# Designing a minibinder against a FimD/PapC N-terminal domain

The starting design is a 73-residue minibinder that lays two helices against its target, a FimD/PapC N-terminal domain-containing protein from Providencia hangzhouensis. All structures and binding outcomes here are predictions, untested by experiment.

Target: MVGNNVTPGKYFLNLNVGDGFIRNVSIEFKQSNDKKVIACFTKEIVSLIPFNKDTQEKINLSKINDNECIHIDKYINNFSYNVDLSKLTLTLSIPQIYLNSIRLTLASENDWDDCISVL

Starting design: QSLSLLEQLKIMFKQNAKKYKKYKKFSKYFKKNKKKLSKKTIRKYYMYKSFMKENFKMLLEMLKELQAEQAAS

Co-folded model of the target and the binder:
Amino acid sequence: MVGNNVTPGKYFLNLNVGDGFIRNVSIEFKQSNDKKVIACFTKEIVSLIPFNKDTQEKINLSKINDNECIHIDKYINNFSYNVDLSKLTLTLSIPQIYLNSIRLTLASENDWDDCISVL
Amino acid sequence: QSLSLLEQLKIMFKQNAKKYKKYKKFSKYFKKNKKKLSKKTIRKYYMYKSFMKENFKMLLEMLKELQAEQAAS
Repeated sequence: MVGNNVTPGKYFLNLNVGDGFIRNVSIEFKQSNDKKVIACFTKEIVSLIPFNKDTQEKINLSKINDNECIHIDKYINNFSYNVDLSKLTLTLSIPQIYLNSIRLTLASENDWDDCISVL
Repeated sequence: QSLSLLEQLKIMFKQNAKKYKKYKKFSKYFKKNKKKLSKKTIRKYYMYKSFMKENFKMLLEMLKELQAEQAAS
């Protein structure tokens, strides 16, 4: 997993999983011992990710403290994230084998455009 | 790279204003056509409505933090 080159601190970002929007989140980026900056994924943020049942049980959020930074890469393979400060987006890359149905939990502006375009 | 809280608020506000305009149009269409819409479309409407509410709450939290920042300086 590779951290993004942002200055440590608190940011307000649009959380996406792939191309699916979830919501705005407050997230802190912390200096790592390796001189790279990593995102602190809290219990609240992780709870927004549409993990399937097996992955939810693996992470087991009920045993994690509210302020604790969760290392998602310890639970799933090929996890990464990208920050684009020009758009204030935080995009998570998560293999679909760990996710439930995206259409039940994520919103896309394209879905709304289909309904609006009837006009 | 870095971005001040004020600049974050400006960008986030513009983005949410655009999303809110789309939501208003869909909300109007939804109210007029609710009985004709699929269960999937109805579910997506309420999901997006909930997301807009949470995004607005976040904007208010950003304003509070900005006010606290200005008061401390």

The binder's first helix rests on target Phe12 and Leu88 and hydrogen-bonds to target Asn14. Its second runs past target Phe21 to Val25 and on to Phe12 and Lys10. The binder's middle meets the target's C-terminal stretch.

1. What happens if we change leucine 5 to tyrosine in the binder's first helix? The mutant ranks lower than the start. The leucine lies against target Phe12, and with tyrosine no reliable complex emerges. A bulky ring with a polar tip may fit poorly here.

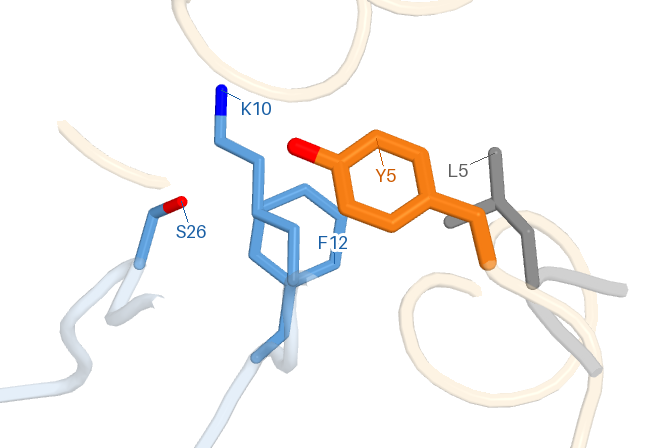
Leucine 5 to tyrosine near target Lys10, Phe12 and Ser26, with the old side chain gray, the new orange and target residues blue. Only one of the repeated predictions is pictured each time, with dashes for its possible hydrogen bonds; a bond that most other predictions lack is treated as absent in the text.

2. What about lysine 19 to arginine with lysine 22 to glutamine, further along that helix? The pair is predicted to boost binding, giving the best design so far. Binder Lys19 only grazed target Asn14 and Phe21, whereas arginine hydrogen-bonds to the first and leans on the second. Position 22 gives up a salt bridge to target Asp113. Arginine's flat, hydrogen-donating tip may explain the gain, but neither replacement is tested alone.

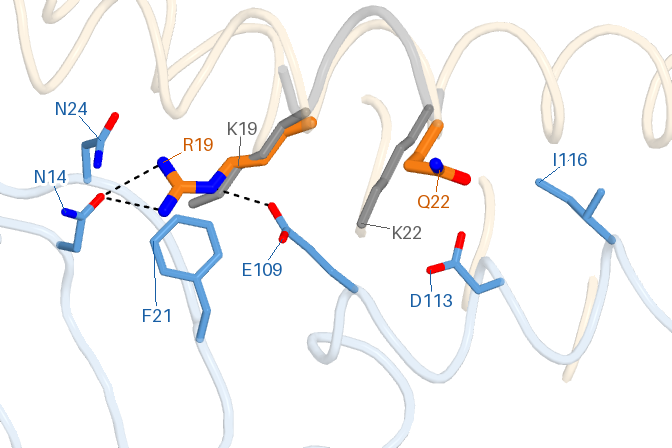
Lysine 19 to arginine and lysine 22 to glutamine, with target Asn14, Phe21, Asp113 and Ile116.

3. How does leucine 3 to glycine fare in the binder's opening loop? It scores below the best design so far. Leucine brushes target Leu85 and Leu88, while glycine keeps no lasting contact. So light a touch explains little, though glycine might also loosen the loop.

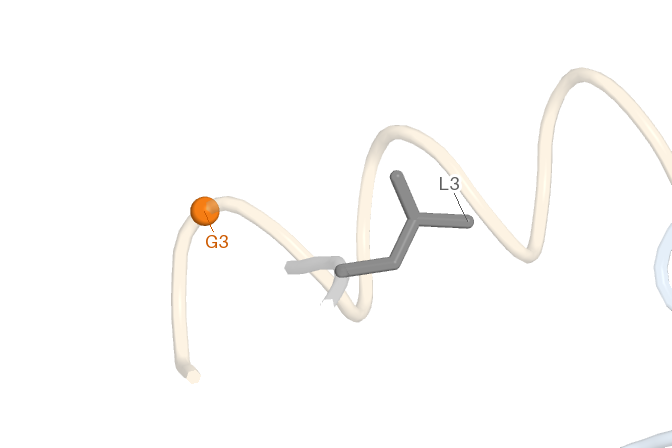
Leucine 3 to glycine, with the old binder laid onto the new pose.

4. In the second helix, what comes of changing asparagine 55 to leucine? It is computed to be unfavorable. Asparagine nestles against target Arg23 and Asn24 and hydrogen-bonds to the latter's backbone. Leucine, similar in size, cannot make that bond and only skims Asn24.

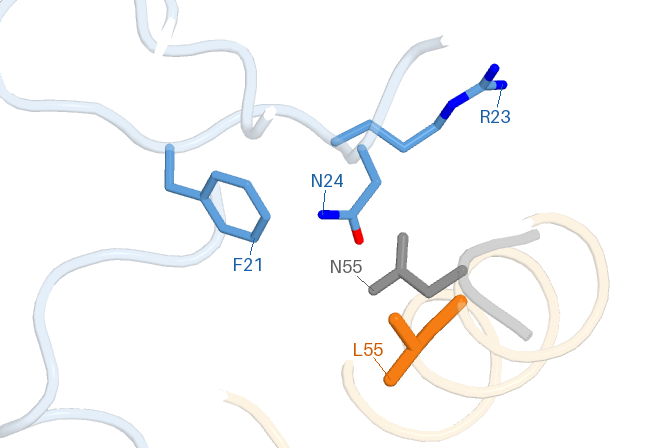
Asparagine 55 to leucine beside target Phe21, Arg23 and Asn24.

5. And glutamate 65 to proline, later in that helix? The mutant ranks far lower. Glutamate forms a salt bridge with target Lys10 and touches Phe12; with proline, the binder's placement becomes uncertain. Proline removes the charge and probably distorts the helix too.

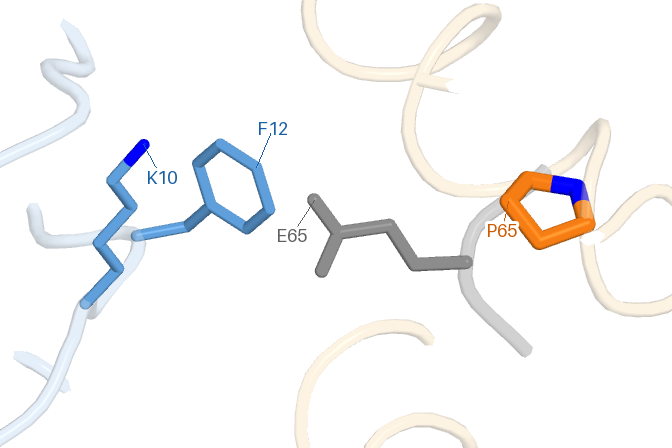
Glutamate 65 to proline near target Lys10 and Phe12.

6. What would you expect from glutamine 8 to arginine in the first helix? It is predicted to diminish binding sharply. Glutamine sits against target Leu88, and the mutant finds no dependable docking position. The site may not accommodate a longer, charged side chain.

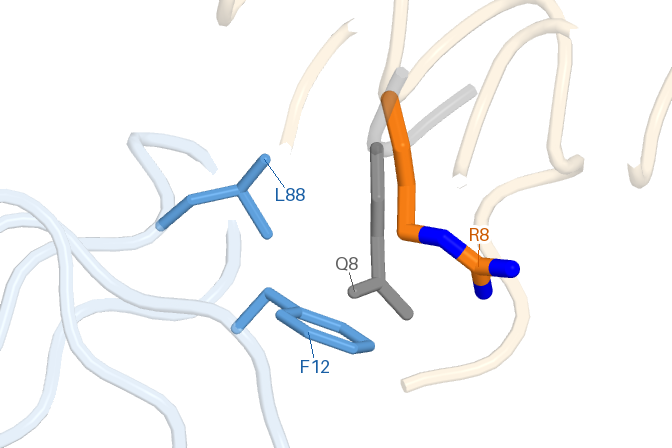
Glutamine 8 to arginine with target Phe12 and Leu88.

7. Where does tyrosine 45 to arginine, in the second helix, leave us? It scores about level with the best design so far and is not kept. Neither side chain steadily engages the target, which plausibly explains the indifference.

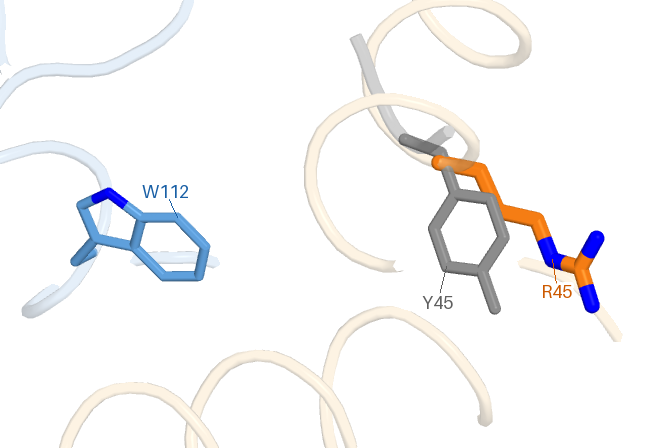
Tyrosine 45 to arginine near target Trp112.

8. What if the first helix takes both glutamine 8 to leucine and phenylalanine 26 to methionine? This is computed to be strongly unfavorable. The original residues touch target Leu88 and Trp112 respectively, and the mutant cannot be placed reliably. An amide and an aromatic ring disappear together, so we cannot apportion the loss.

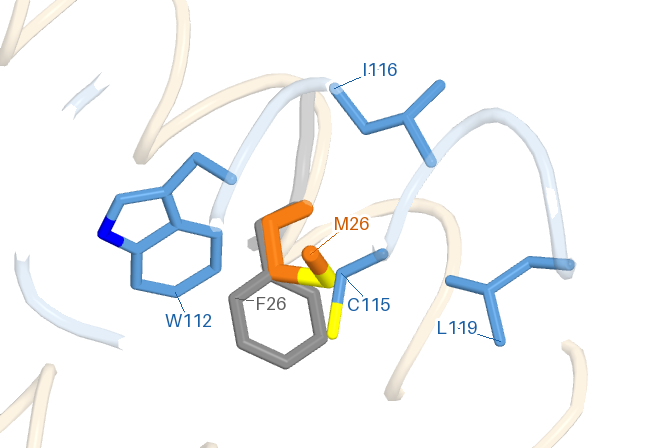
Phenylalanine 26 to methionine with target Trp112, Cys115, Ile116 and Leu119.

9. How about one replacement in each helix, leucine 5 to methionine and glutamate 61 to valine? The mutant scores far below the best design so far. Both original residues touch target Phe12, and the glutamate pairs with target Lys10. No convincing complex remains. Lost charge, altered packing or valine's reluctance to form helices could each contribute.

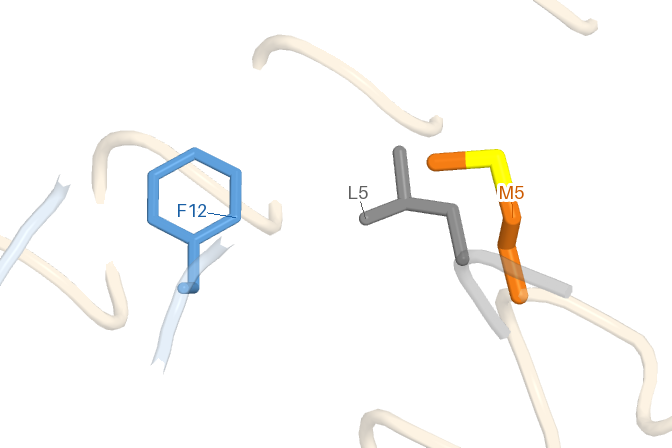
Leucine 5 to methionine by target Phe12, with the mutant laid onto the earlier pose.

10. What follows from glutamine 15 to asparagine in the first helix? Predicted binding diminishes greatly. Glutamine hydrogen-bonds to target Asn14 and the backbone of Lys87, while the mutant has no well-defined binding mode. Asparagine offers the same amide on a chain one carbon shorter, suggesting that reach matters.

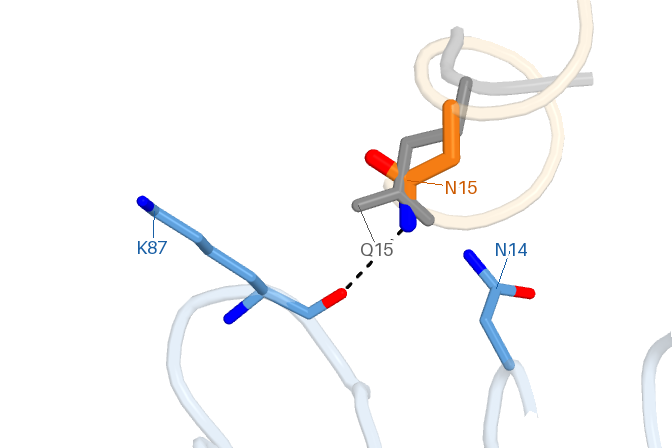
Glutamine 15 to asparagine with target Asn14 and Lys87.

11. How does the second helix take methionine 62 to phenylalanine? The mutant ranks lower. The ring keeps methionine's contact with target Phe12 and adds Asn24, Val25 and Ser26. However, the binder shifts, and its Met58 leaves target Phe12 and Asn24. The rigid ring seems to gain contacts at a neighbor's expense.

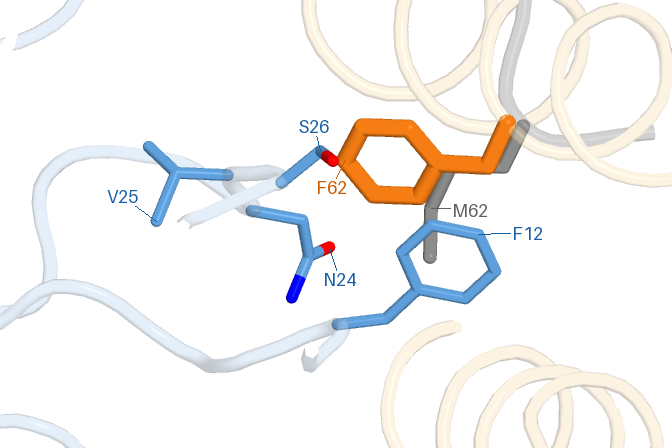
Methionine 62 to phenylalanine with target Phe12, Asn24, Val25 and Ser26, the old binder laid onto the new pose.

12. What do glutamine 8 to glutamate and tyrosine 29 to isoleucine do together in the first helix? They are computed to be highly unfavorable. The glutamine touches target Leu88, the tyrosine has no steady partner, and the mutant's docking is uncertain. Charge beside a hydrophobic residue may be costly, although this pair cannot isolate that effect.

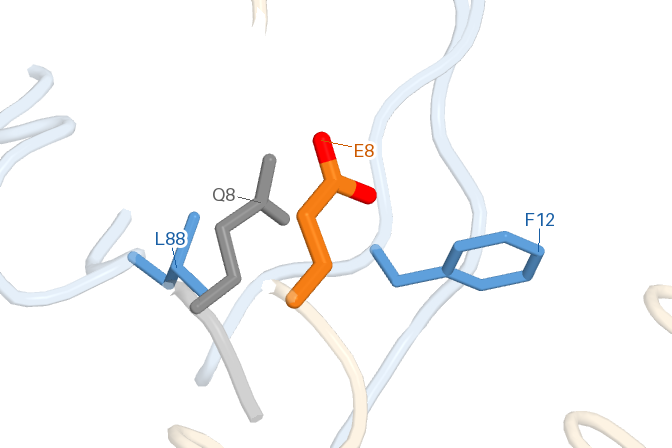
Glutamine 8 to glutamate near target Phe12 and Leu88.

13. What of asparagine 55 to phenylalanine in the second helix? It scores below the best design so far. The ring makes only glancing contact with target Asn24, losing asparagine's backbone hydrogen bond and its contact with target Arg23. Leucine behaved similarly, so this spot appears to prefer a hydrogen-bonding side chain.

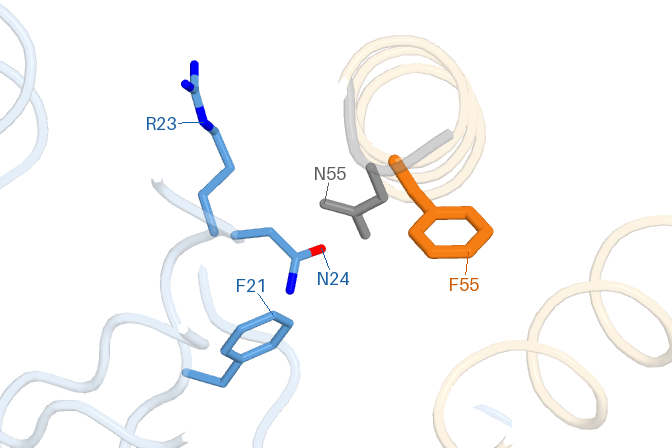
Asparagine 55 to phenylalanine beside target Phe21, Arg23 and Asn24.

14. Which way do glutamine 15 to histidine and phenylalanine 26 to tryptophan, both in the first helix, move the design? It ranks lower. Histidine keeps the bond to the backbone of target Lys87, but target Asn14 loses its bonds to binder positions 15 and 19. Tryptophan retains target Trp112 and adds Leu106. The loss around Asn14 is a plausible cause, though the replacements are not separated.

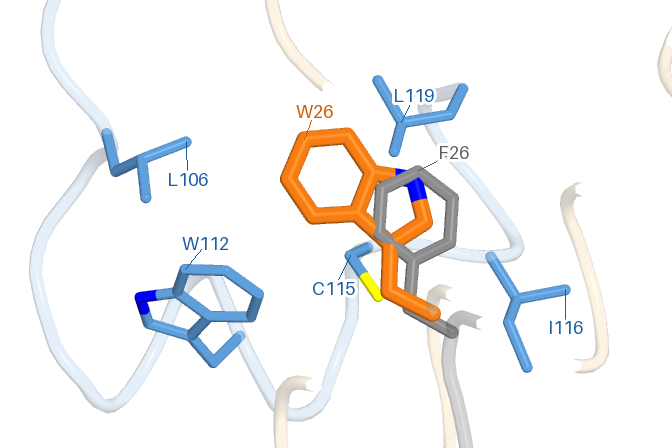
Phenylalanine 26 to tryptophan with target Leu106, Trp112, Cys115, Ile116 and Leu119.

15. What happens with arginine 19 to tyrosine in the same helix? It is predicted to diminish binding severely. Arginine hydrogen-bonds to target Asn14 while lying against Phe21, and tyrosine yields no trustworthy arrangement. Its stiff ring probably cannot do both jobs.

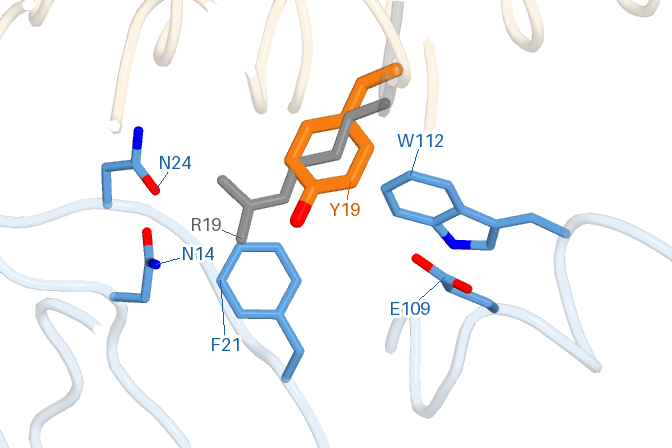
Arginine 19 to tyrosine among target Asn14, Phe21, Asn24, Glu109 and Trp112.

16. And phenylalanine 51 to glutamine in the second helix? This is computed to be favorable and joins the best design so far. Phenylalanine rested on target Ile22, Arg23 and Leu48; glutamine rests on target Phe21 and hydrogen-bonds to the backbone of Ile22. An amide seems to suit this strand's available backbone better than a ring does.

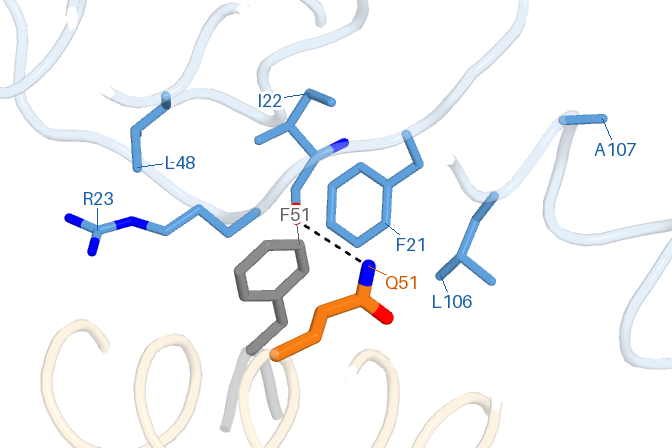
Phenylalanine 51 to glutamine with target Phe21, Ile22, Arg23 and Leu48.

17. What does leucine 66 to valine do, late in that helix? The mutant ranks higher and is carried forward. Leucine had no steady contact, but valine meets target Phe12 as the binder shifts. Binder Gln8 and Leu9 also settle against that ring, while binder Gln1 loses its backbone bonds to target Asn5 and Thr7. The smaller side chain may let both helices close around Phe12.

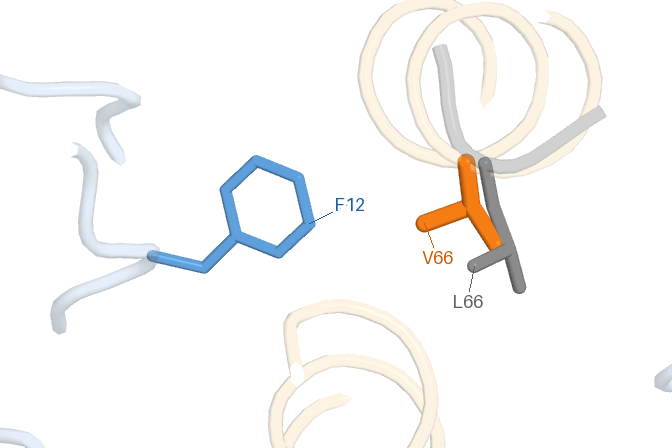
Leucine 66 to valine by target Phe12, with the old binder laid onto the new pose.

18. How does methionine 47 to phenylalanine fare, earlier in the second helix? It ranks about the same and is not retained. Methionine has no lasting partner, while the ring reaches target Leu106 and Ala107. The contacts do not explain why this brings no gain.

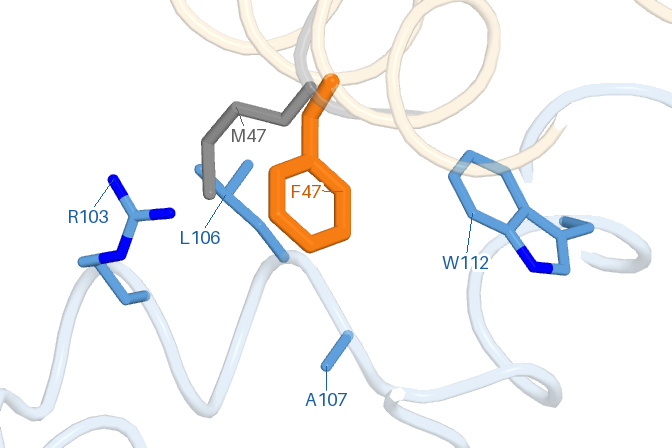
Methionine 47 to phenylalanine with target Arg103, Leu106, Ala107 and Trp112, the old binder laid onto the new pose.

19. What if methionine 47 to phenylalanine comes with serine 2 to asparagine in the opening loop? The pair is computed to be roughly neutral, and neither is kept. Asparagine grazes target Thr7 where serine had no steady contact, and the ring again meets target Leu106 and Ala107. These peripheral contacts seem to add little.

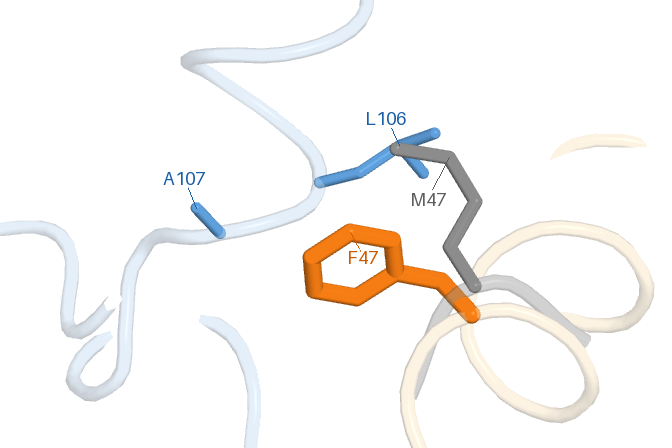
Methionine 47 to phenylalanine near target Leu106 and Ala107, the old binder laid onto the new pose.

The best design overall carries lysine 19 to arginine, lysine 22 to glutamine, phenylalanine 51 to glutamine and leucine 66 to valine. It ranks far higher than the start, and its interface is predicted with confidence.

Final design: QSLSLLEQLKIMFKQNAKRYKQYKKFSKYFKKNKKKLSKKTIRKYYMYKSQMKENFKMLLEMLKEVQAEQAAS

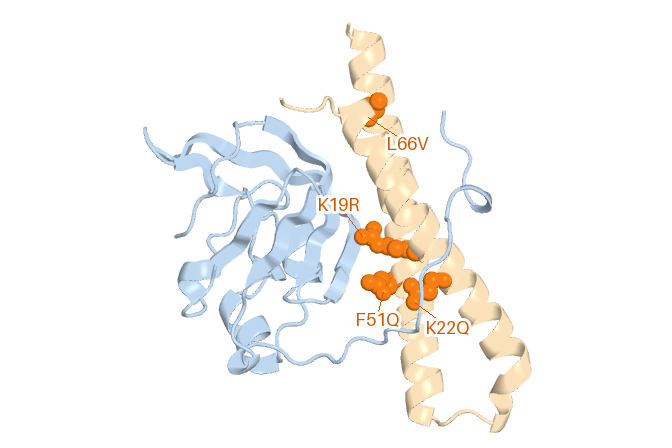
The final complex, with the target pale blue, the binder pale orange and side chains that differ from the start as orange spheres.

So what does this target want? Around target Phe12, the predictions favor nonaromatic hydrophobic side chains: binder Leu5, Leu9, Met12, Met62 and Val66. Alongside, binder Glu65 pairs with target Lys10, and binder Gln8 touches target Leu88 while hydrogen-bonding to the backbone of Phe12.

Elsewhere they favor hydrogen bonds of suitable reach: binder Gln15 and Arg19 to target Asn14, and the amides of binder Gln51 and Asn55 to the target backbone at Phe21, Ile22 and Asn24. On the binder, they argue against aromatic rings at 5, 19 and 62, hydrophobic residues at 55, a shorter amide at 15, arginine at 8, glycine at 3 and proline at 65.